The starting design is a 71-residue minibinder against a PepSY domain-containing protein from Hyphomicrobiales. All structures and changes in binding described here come from computation, not measurement.

Target sequence: MSRRILCVLFALACGGAPLTAQAQETPKDIIAAHVRLQGYKCDAPKSARRDAAASRPGEAVWIIACENGSYKVRLIPNMADVIEPF

Starting design: QLESAEERREFIRDYQPPPLNGELTPEREAIFRRAEEGDADAFRELIRIYSGSKQYQPFVRMWRQQLAALQ

Predicted structure:
């Protein structure tokens, strides 16, 4: 006398997609967050570009266009960055 | 002028947010330094510490991306 237990087959392919499409952060979004941490408004950044002429090794300068104007952001290692509205 | 893909990768790799006022402890500073050196556990710690901060969410997402690139 053999008893076979009926197994309910739940073939859930849950989370099996190898591509977890995480949004890639861009310099635009990171610089906007940085500007906000320093107390400036930039909730809707439009663009960001590096200013190579103003940049130095270890002190990158970025121009970010926000909803209320633009900022020149000088990134200084291990220090608070310099932000200049214009 | 558009940033190159290399400039974008360099920025994401090397960028660290400034601490909030009075938040940078020697322990926290050491974690940021380890992250600059590419230590995966440092990225995990940063994500854990800042996951509850709305202001830091873009950085948390960036650290997750950097951590995934190490594995």
């Amino acid at each position: 006398m053999s008893r076979r237990i009926l197994c309910v087959l739940f073939a859930l392919a849950c989370g099996g997609a190898p591509l977890t499409a995480q949004a890639q952060e861009t310099p635009k979004d990171i610089i906007a967050a940085h500007v906000r941490l320093q107390g400036y408004k930039c909730d809707a950044p439009k663009s960001a570009r590096r200013d190579a002429a103003a940049s130095r090794p270890g002190e990158a300068v970025w121009i970010i266009a926000c909803e209320n104007g633009s900022y020149k952001v000088r990134l200084i290692p291990n220090m608070a960055d310099v932000i200049e509205p214009f | 002028q558009l940033e190159s893909a290399e400039e974008r990768r360099e920025f994401i790799r090397d960028y660290q947010p400034p601490p909030l006022n009075g938040e940078l402890t020697p322990e926290r500073e050491a974690i940021f330094r380890r992250a600059e050196e590419g230590d995966a556990d440092a990225f995990r710690e940063l994500i854990r510490i800042y996951s509850g901060s709305k202001q830091y969410q873009p950085f948390v997402r960036m650290w997750r991306q950097q951590l995934a690139a190490l594995q």

Binder helices 1 and 4 lie against a target helix that presents I30, A33, H34 and L37. From helix 1, F11 rests on target P27, I30, I31 and W62, while Y15 touches target I30, H34 and L75. From helix 4, F59 spans the target helix, Q55 and Y56 meet target L37, and R61 forms a salt bridge with target E25. Each round modifies the best design so far, called the reference, and is compared with it.

## Round 1: E7S and P18H

Binder E7, in helix 1, has no stable target contact, while P18, in the following loop, rests on target H34. Together, E7S and P18H leave the predicted hold on the target looser than that of the reference, and both are dropped. The variant cannot be placed reliably, so contacts do not reveal which replacement is responsible.

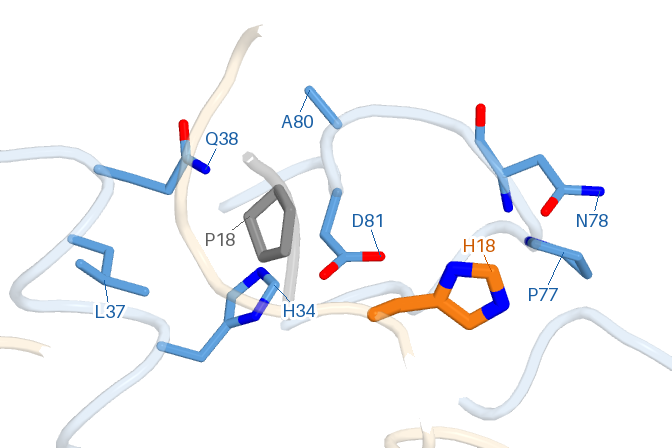
P18H is overlaid on the reference pose near target H34, L37 and N78, with the old side chain gray, the new one orange and target residues blue. Each close-up shows one of several predicted models, with close polar atoms joined by dashes; some don't hold up in repeat predictions, and the text doesn't count them.

## Round 2: Y56K

Binder Y56, in helix 4, lies against target L37. With Y56K, predicted binding goes down, and tyrosine stays. No dependable bound arrangement emerges. A flexible, charged lysine probably covers the nonpolar leucine less well than an aromatic ring does.

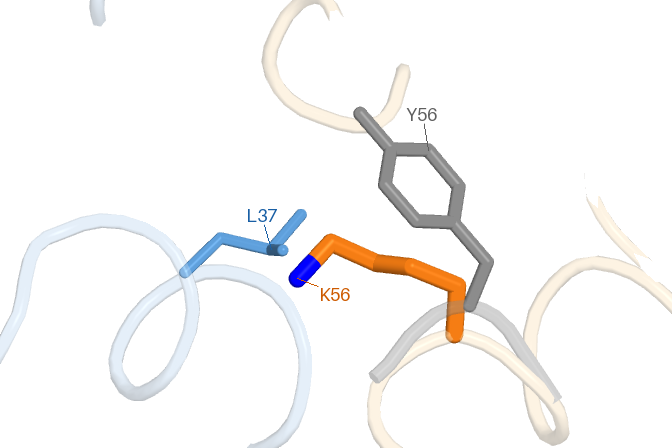
Y56K is overlaid on the reference pose beside target L37.

## Round 3: P18L

P18L replaces the binder loop proline that touches target H34. It tends to leave modelled binding alone and is not retained. Leucine contacts target N78 and M79 instead, and binder L20 reaches target Q38. The new contacts may simply offset the lost one.

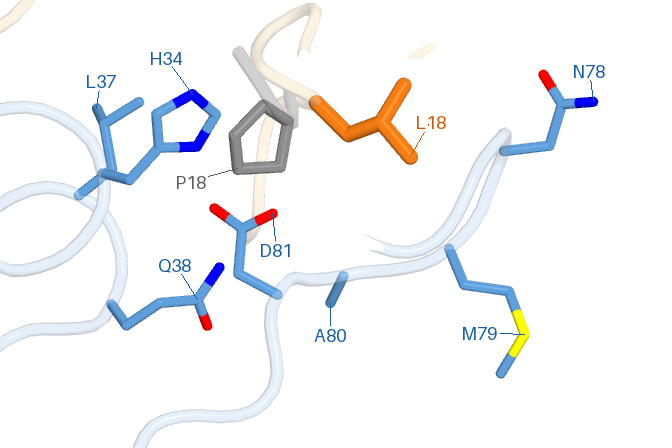
P18L is shown with target H34, Q38, N78 and M79.

## Round 4: F11R and Q65V

Binder F11 covers target P27, I30, I31 and W62, while Q65, in helix 4, touches target Q24 and hydrogen-bonds to the backbone of target E25. The pair F11R and Q65V reads as roughly neutral for predicted binding, so the reference stands.

The binder nevertheless sits differently: R11 only grazes target V82, and V65 settles on target I30 and W62. Valine may compensate by covering part of the nonpolar patch that phenylalanine vacates.

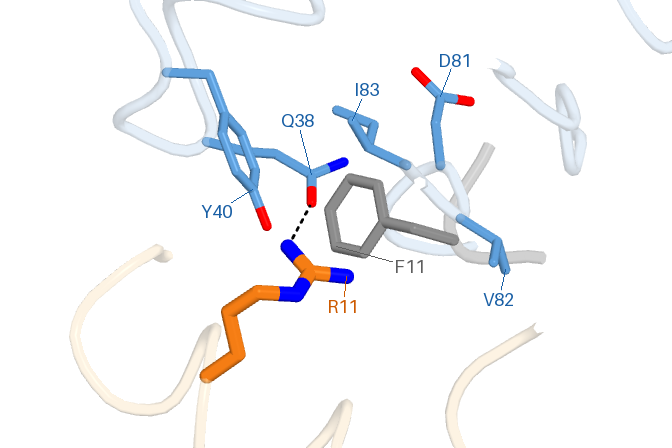
F11R is shown near target D81, V82 and I83, with the old binder superimposed on the new pose.

## Round 5: E3F and Y56V

Binder E3, in the N-terminal loop, contacts target W62, and binder Y56 contacts target L37. With E3F and Y56V, the computed interface is worse than that of the reference, and neither is kept. The binder's placement is uncertain. Loss of the ring at position 56 would agree with round 2, although E3F may also contribute.

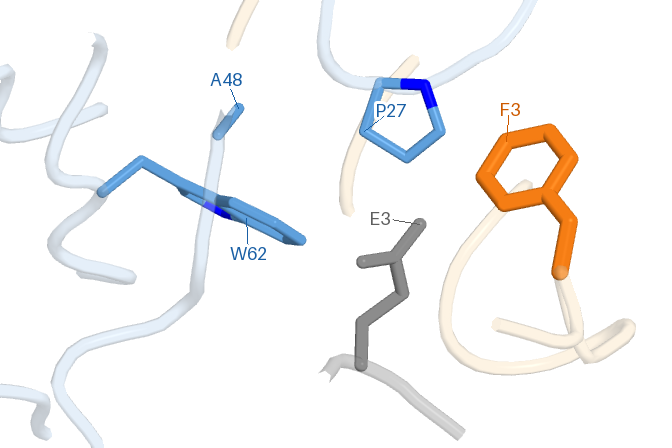
E3F is overlaid on the reference pose near target P27, A48 and W62.

## Round 6: Y15Q

Binder Y15, in helix 1, lies against target I30, H34 and L75 and hydrogen-bonds to that histidine. Adding Y15Q is expected to make little difference to binding, and it is set aside.

In a shifted pose, glutamine still touches target I30 and makes a backbone hydrogen bond to target H34. Binder P19 gains target N78, while binder F11, P18 and Q65 lose target I31, H34 and Q24, respectively. The tyrosine ring appears dispensable when the interface can rearrange.

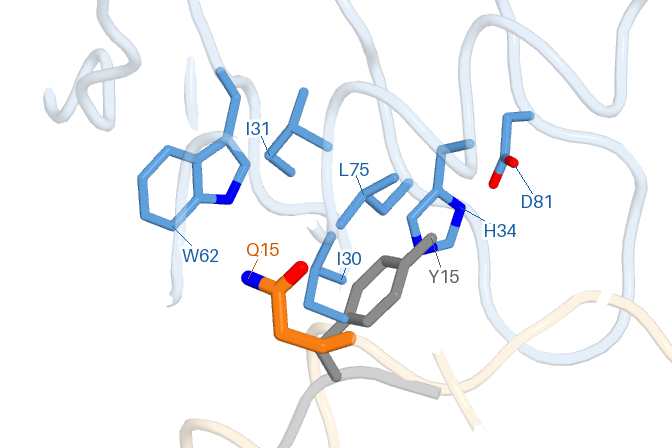
Y15Q is shown with target I30, H34, W62 and L75.

## Round 7: R61Y and Q65R

In binder helix 4, R61 pairs with the charge of target E25, and Q65 contacts target Q24 and the E25 backbone. R61Y with Q65R leaves the modelled grip looser, and the pair is discarded. No clear binding mode is found. Removing the salt bridge is a plausible cause, but the two effects are not separated.

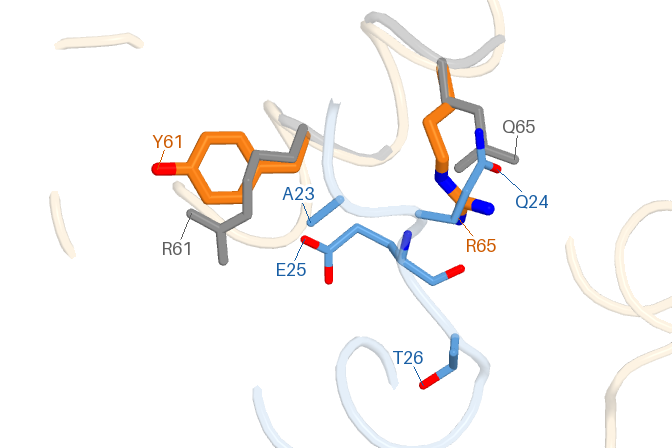
R61Y and Q65R are overlaid on the reference pose beside target Q24, E25 and T26.

## Round 8: F59R

Binder F59, in helix 4, sits across target I30, A33, H34 and L37. When F59R is made, predicted binding falls steeply, and phenylalanine remains. The variant has no trustworthy pose. Arginine would bring a charge onto a largely nonpolar surface, where shedding its surrounding water is probably costly.

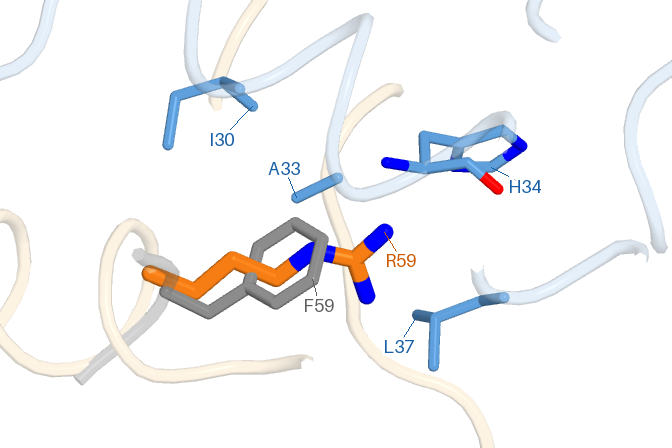
F59R is overlaid on the reference pose against target I30, A33, H34 and L37.

## Round 9: P58Y and F59L

P58Y and F59L alter neighbors in binder helix 4, where proline touches target A33 and phenylalanine covers target I30, A33, H34 and L37. The combination tends to worsen computed binding and is not adopted. Its contacts cannot be assigned with confidence. Leucine may cover too little of the target helix, or tyrosine may crowd it.

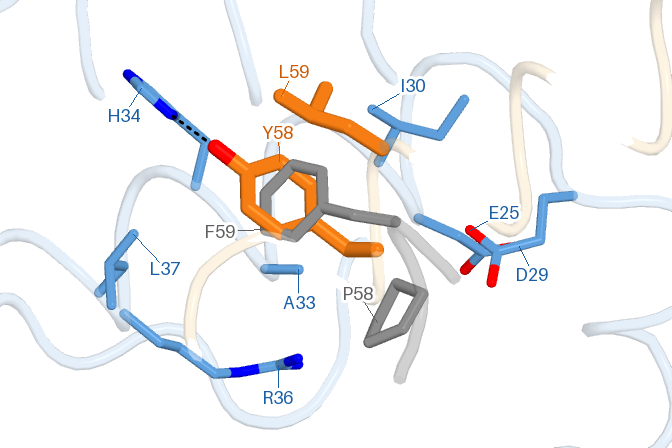
P58Y and F59L are shown with target D29, I30, A33, H34 and L37.

## Round 10: E36A

Binder E36, in helix 2, makes no persistent contact with the target. E36A amounts to essentially no change in predicted binding, and the reference is unaltered. Alanine also stays out of the interface, which probably explains the tolerance. Binder P18 picks up target L37 without evident benefit.

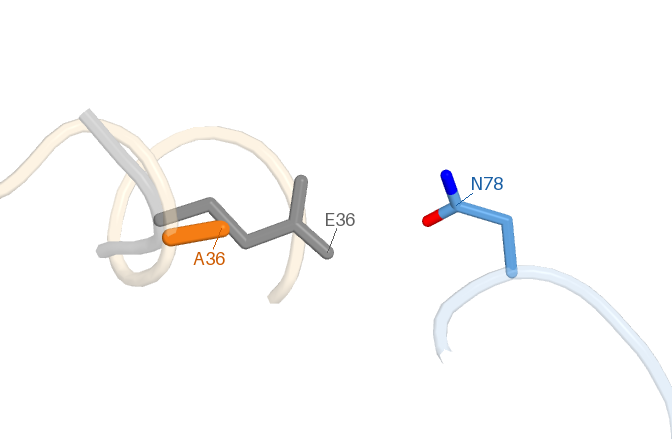
E36A is shown with target N78.

## Round 11: Y15P

Y15P replaces the binder tyrosine that meets target I30, H34 and L75. The modelled interface is far worse than that of the reference, and the replacement is rejected. No reliable complex results. Because glutamine is tolerated here, the likely cause is proline itself, which restricts the backbone and lacks the amide hydrogen used in helical hydrogen bonding.

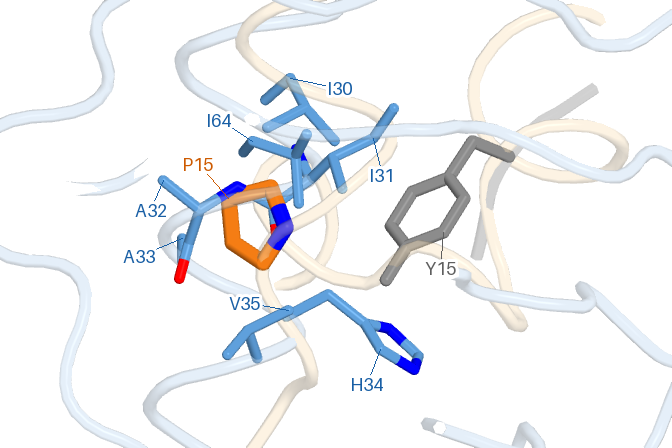
Y15P is overlaid on the reference pose near target I30, I31 and H34.

## Round 12: P58I

Binder P58, in helix 4, rests on target A33. Introducing P58I is expected to leave binding about the same, so proline stays. The pose shifts, and isoleucine meets target E25, D29 and I30. This position seems able to trade one set of contacts for another of similar value.

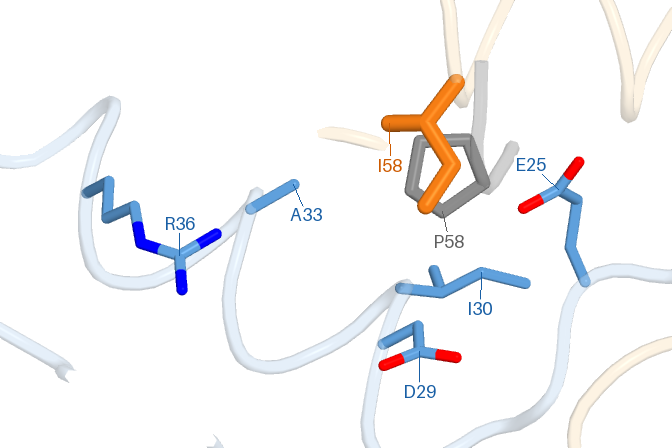
P58I is shown with target E25, D29, I30 and A33.

## Round 13: F11I and Y15M

In binder helix 1, F11 contacts target P27, I30, I31 and W62, and Y15 contacts target I30, H34 and L75. F11I with Y15M leaves the predicted hold tighter, and this variant becomes the reference.

The binder shifts so that M15 covers target P27, I30 and W62, while I11 has no stable partner. Binder Q16 gains a backbone hydrogen bond to target H34, P18 moves from target H34 to L37, and P19 reaches target N78. Flexible, nonpolar methionine may take over the patch from position 11 and let the loop engage, although neither replacement is tested alone.

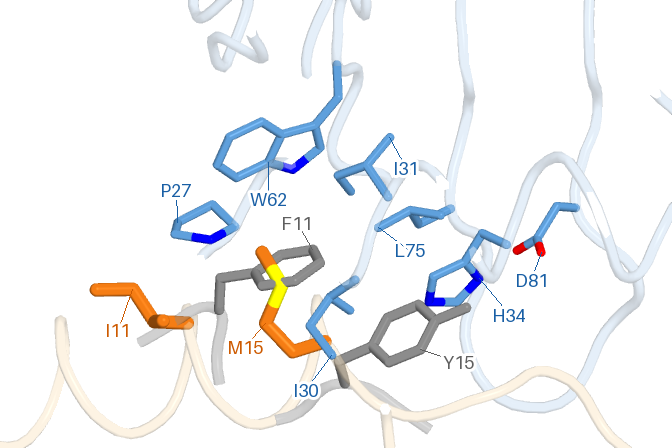
F11I and Y15M are shown with target P27, I30, H34 and W62.

## Round 14: E29R

Binder E29, in helix 2, only brushes target N78. With E29R, computed binding goes up, and the replacement joins the reference.

Arginine lies against target N78, and binder L24 forms a backbone-to-backbone hydrogen bond with the same residue. Binder P18 regains target H34, and P19 adds target A80. The longer side chain probably helps seat this part of the binder on the target loop, though the charge reversal may also matter.

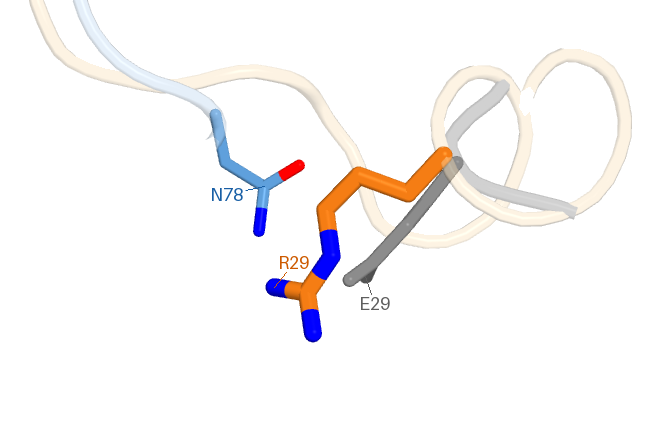
E29R is shown beside target N78.

## Round 15: F59M

F59M replaces the binder ring that still spans target I30, A33, H34 and L37. It worsens predicted binding greatly and is not carried forward. The binder finds no well-defined position. Since methionine is also nonpolar, this site probably needs the broad, rigid shape of phenylalanine, consistent with the arginine and leucine variants.

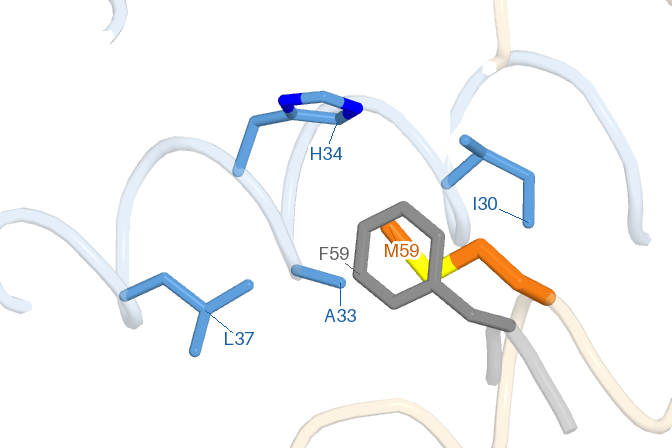
F59M is shown against target I30, A33, H34 and L37.

## Round 16: L24I and R29Q

Binder L24, in the loop, and R29, in helix 2, both touch target N78, and L24 also hydrogen-bonds to it through the backbone. L24I with R29Q represents a loss for modelled binding, and neither is retained.

Both new side chains still reach target N78, but the hydrogen bond disappears, binder P19 loses target A80, and binder P58 loses target E25. Isoleucine's branching near the backbone may disturb the loop, or the shorter, neutral glutamine may support it less well.

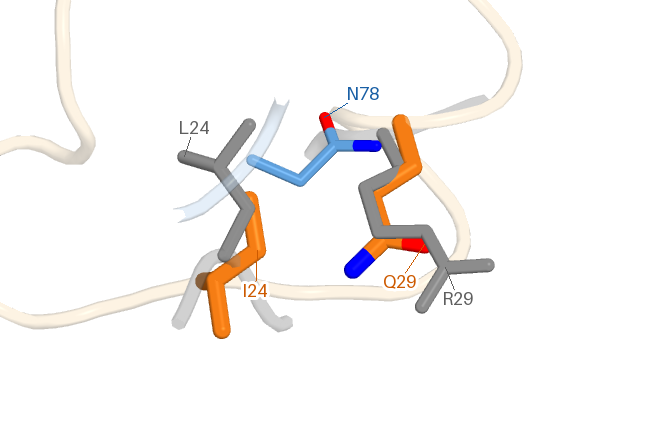
L24I and R29Q are shown with target N78.

## Round 17: I11F and Q55R

Binder I11, in helix 1, makes marginal contact with target R50, and binder Q55, in helix 4, rests on target L37. With I11F and Q55R, the predicted interface is better than that of the reference, and both are carried forward.

The restored F11 only skims target P27, and R55 stays on target L37. Binder M15 gains a backbone hydrogen bond to target H34, and binder Q65 gains contact with target E25. Contacts at the replaced positions explain little, so the benefit may be indirect.

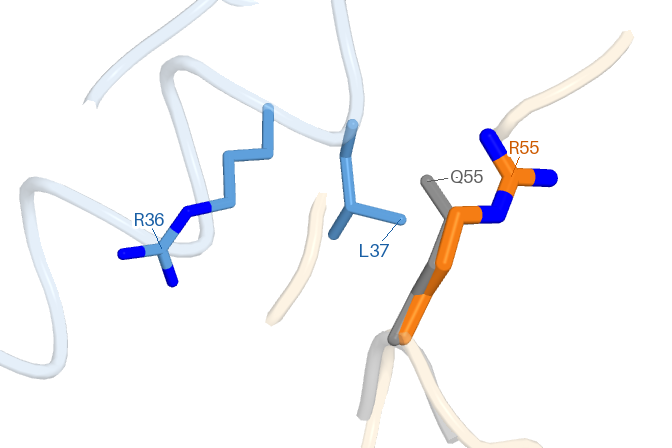
Q55R is shown beside target R36 and L37.

## Round 18: R13P and Q65L

Binder R13, in helix 1, touches target P77, and binder Q65, in helix 4, touches target E25. Adding R13P and Q65L is expected to make binding much weaker, and both are dropped.

In a different pose, P13 has no lasting contact, and L65 occupies target P27, I30, I31 and W62. Proline may disrupt helix 1, and leucine may compete with binder M15 for its patch. Valine at position 65 also reaches that patch in round 4 without a predicted loss, so this relocation alone is an incomplete explanation.

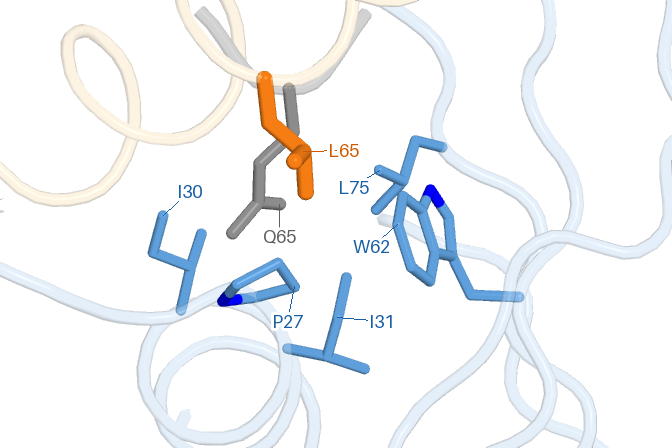
Q65L is shown with target P27, I30, I31 and W62, with the old binder superimposed on the new pose.

## The resulting design

The best design overall comes from round 17 and is predicted to bind far better than the starting design. It carries Y15M, E29R and Q55R, with position 11 back at phenylalanine, and its interface is modelled with confidence.

Final sequence: QLESAEERREFIRDMQPPPLNGELTPERRAIFRRAEEGDADAFRELIRIYSGSKRYQPFVRMWRQQLAALQ

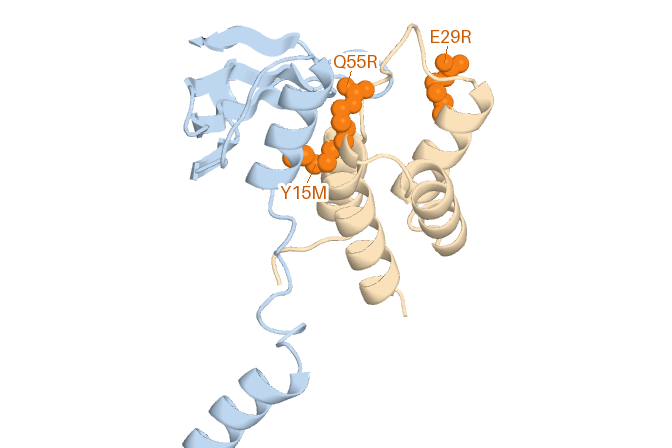
The whole complex shows the target in pale blue, the binder in pale orange, and the side chains changed by Y15M, E29R and Q55R as orange spheres.

## What the target asks of a binder

The predictions favor nonpolar cover of the target helix. Phenylalanine at binder position 59, across target I30, A33, H34 and L37, is the clearest preference. Tyrosine is favored at 56, against target L37, with arginine beside it at 55. Binder M15 covers target I30, I31 and W62, although both M15 and R55 show their benefit only in paired replacements.

Around this core, the favored design has backbone hydrogen bonds from binder M15 and Q16 to target H34, and a positive charge at 61 opposite target E25. It also engages target N78 through binder Q16, P19, L24 and a long arginine at 29.

The predictions argue against arginine or a nonaromatic substitute at binder position 59, lysine at 56 and proline at 15. Paired replacements also suggest avoiding proline at 13, loss of the R61 salt bridge and changes that disturb the contacts around target N78.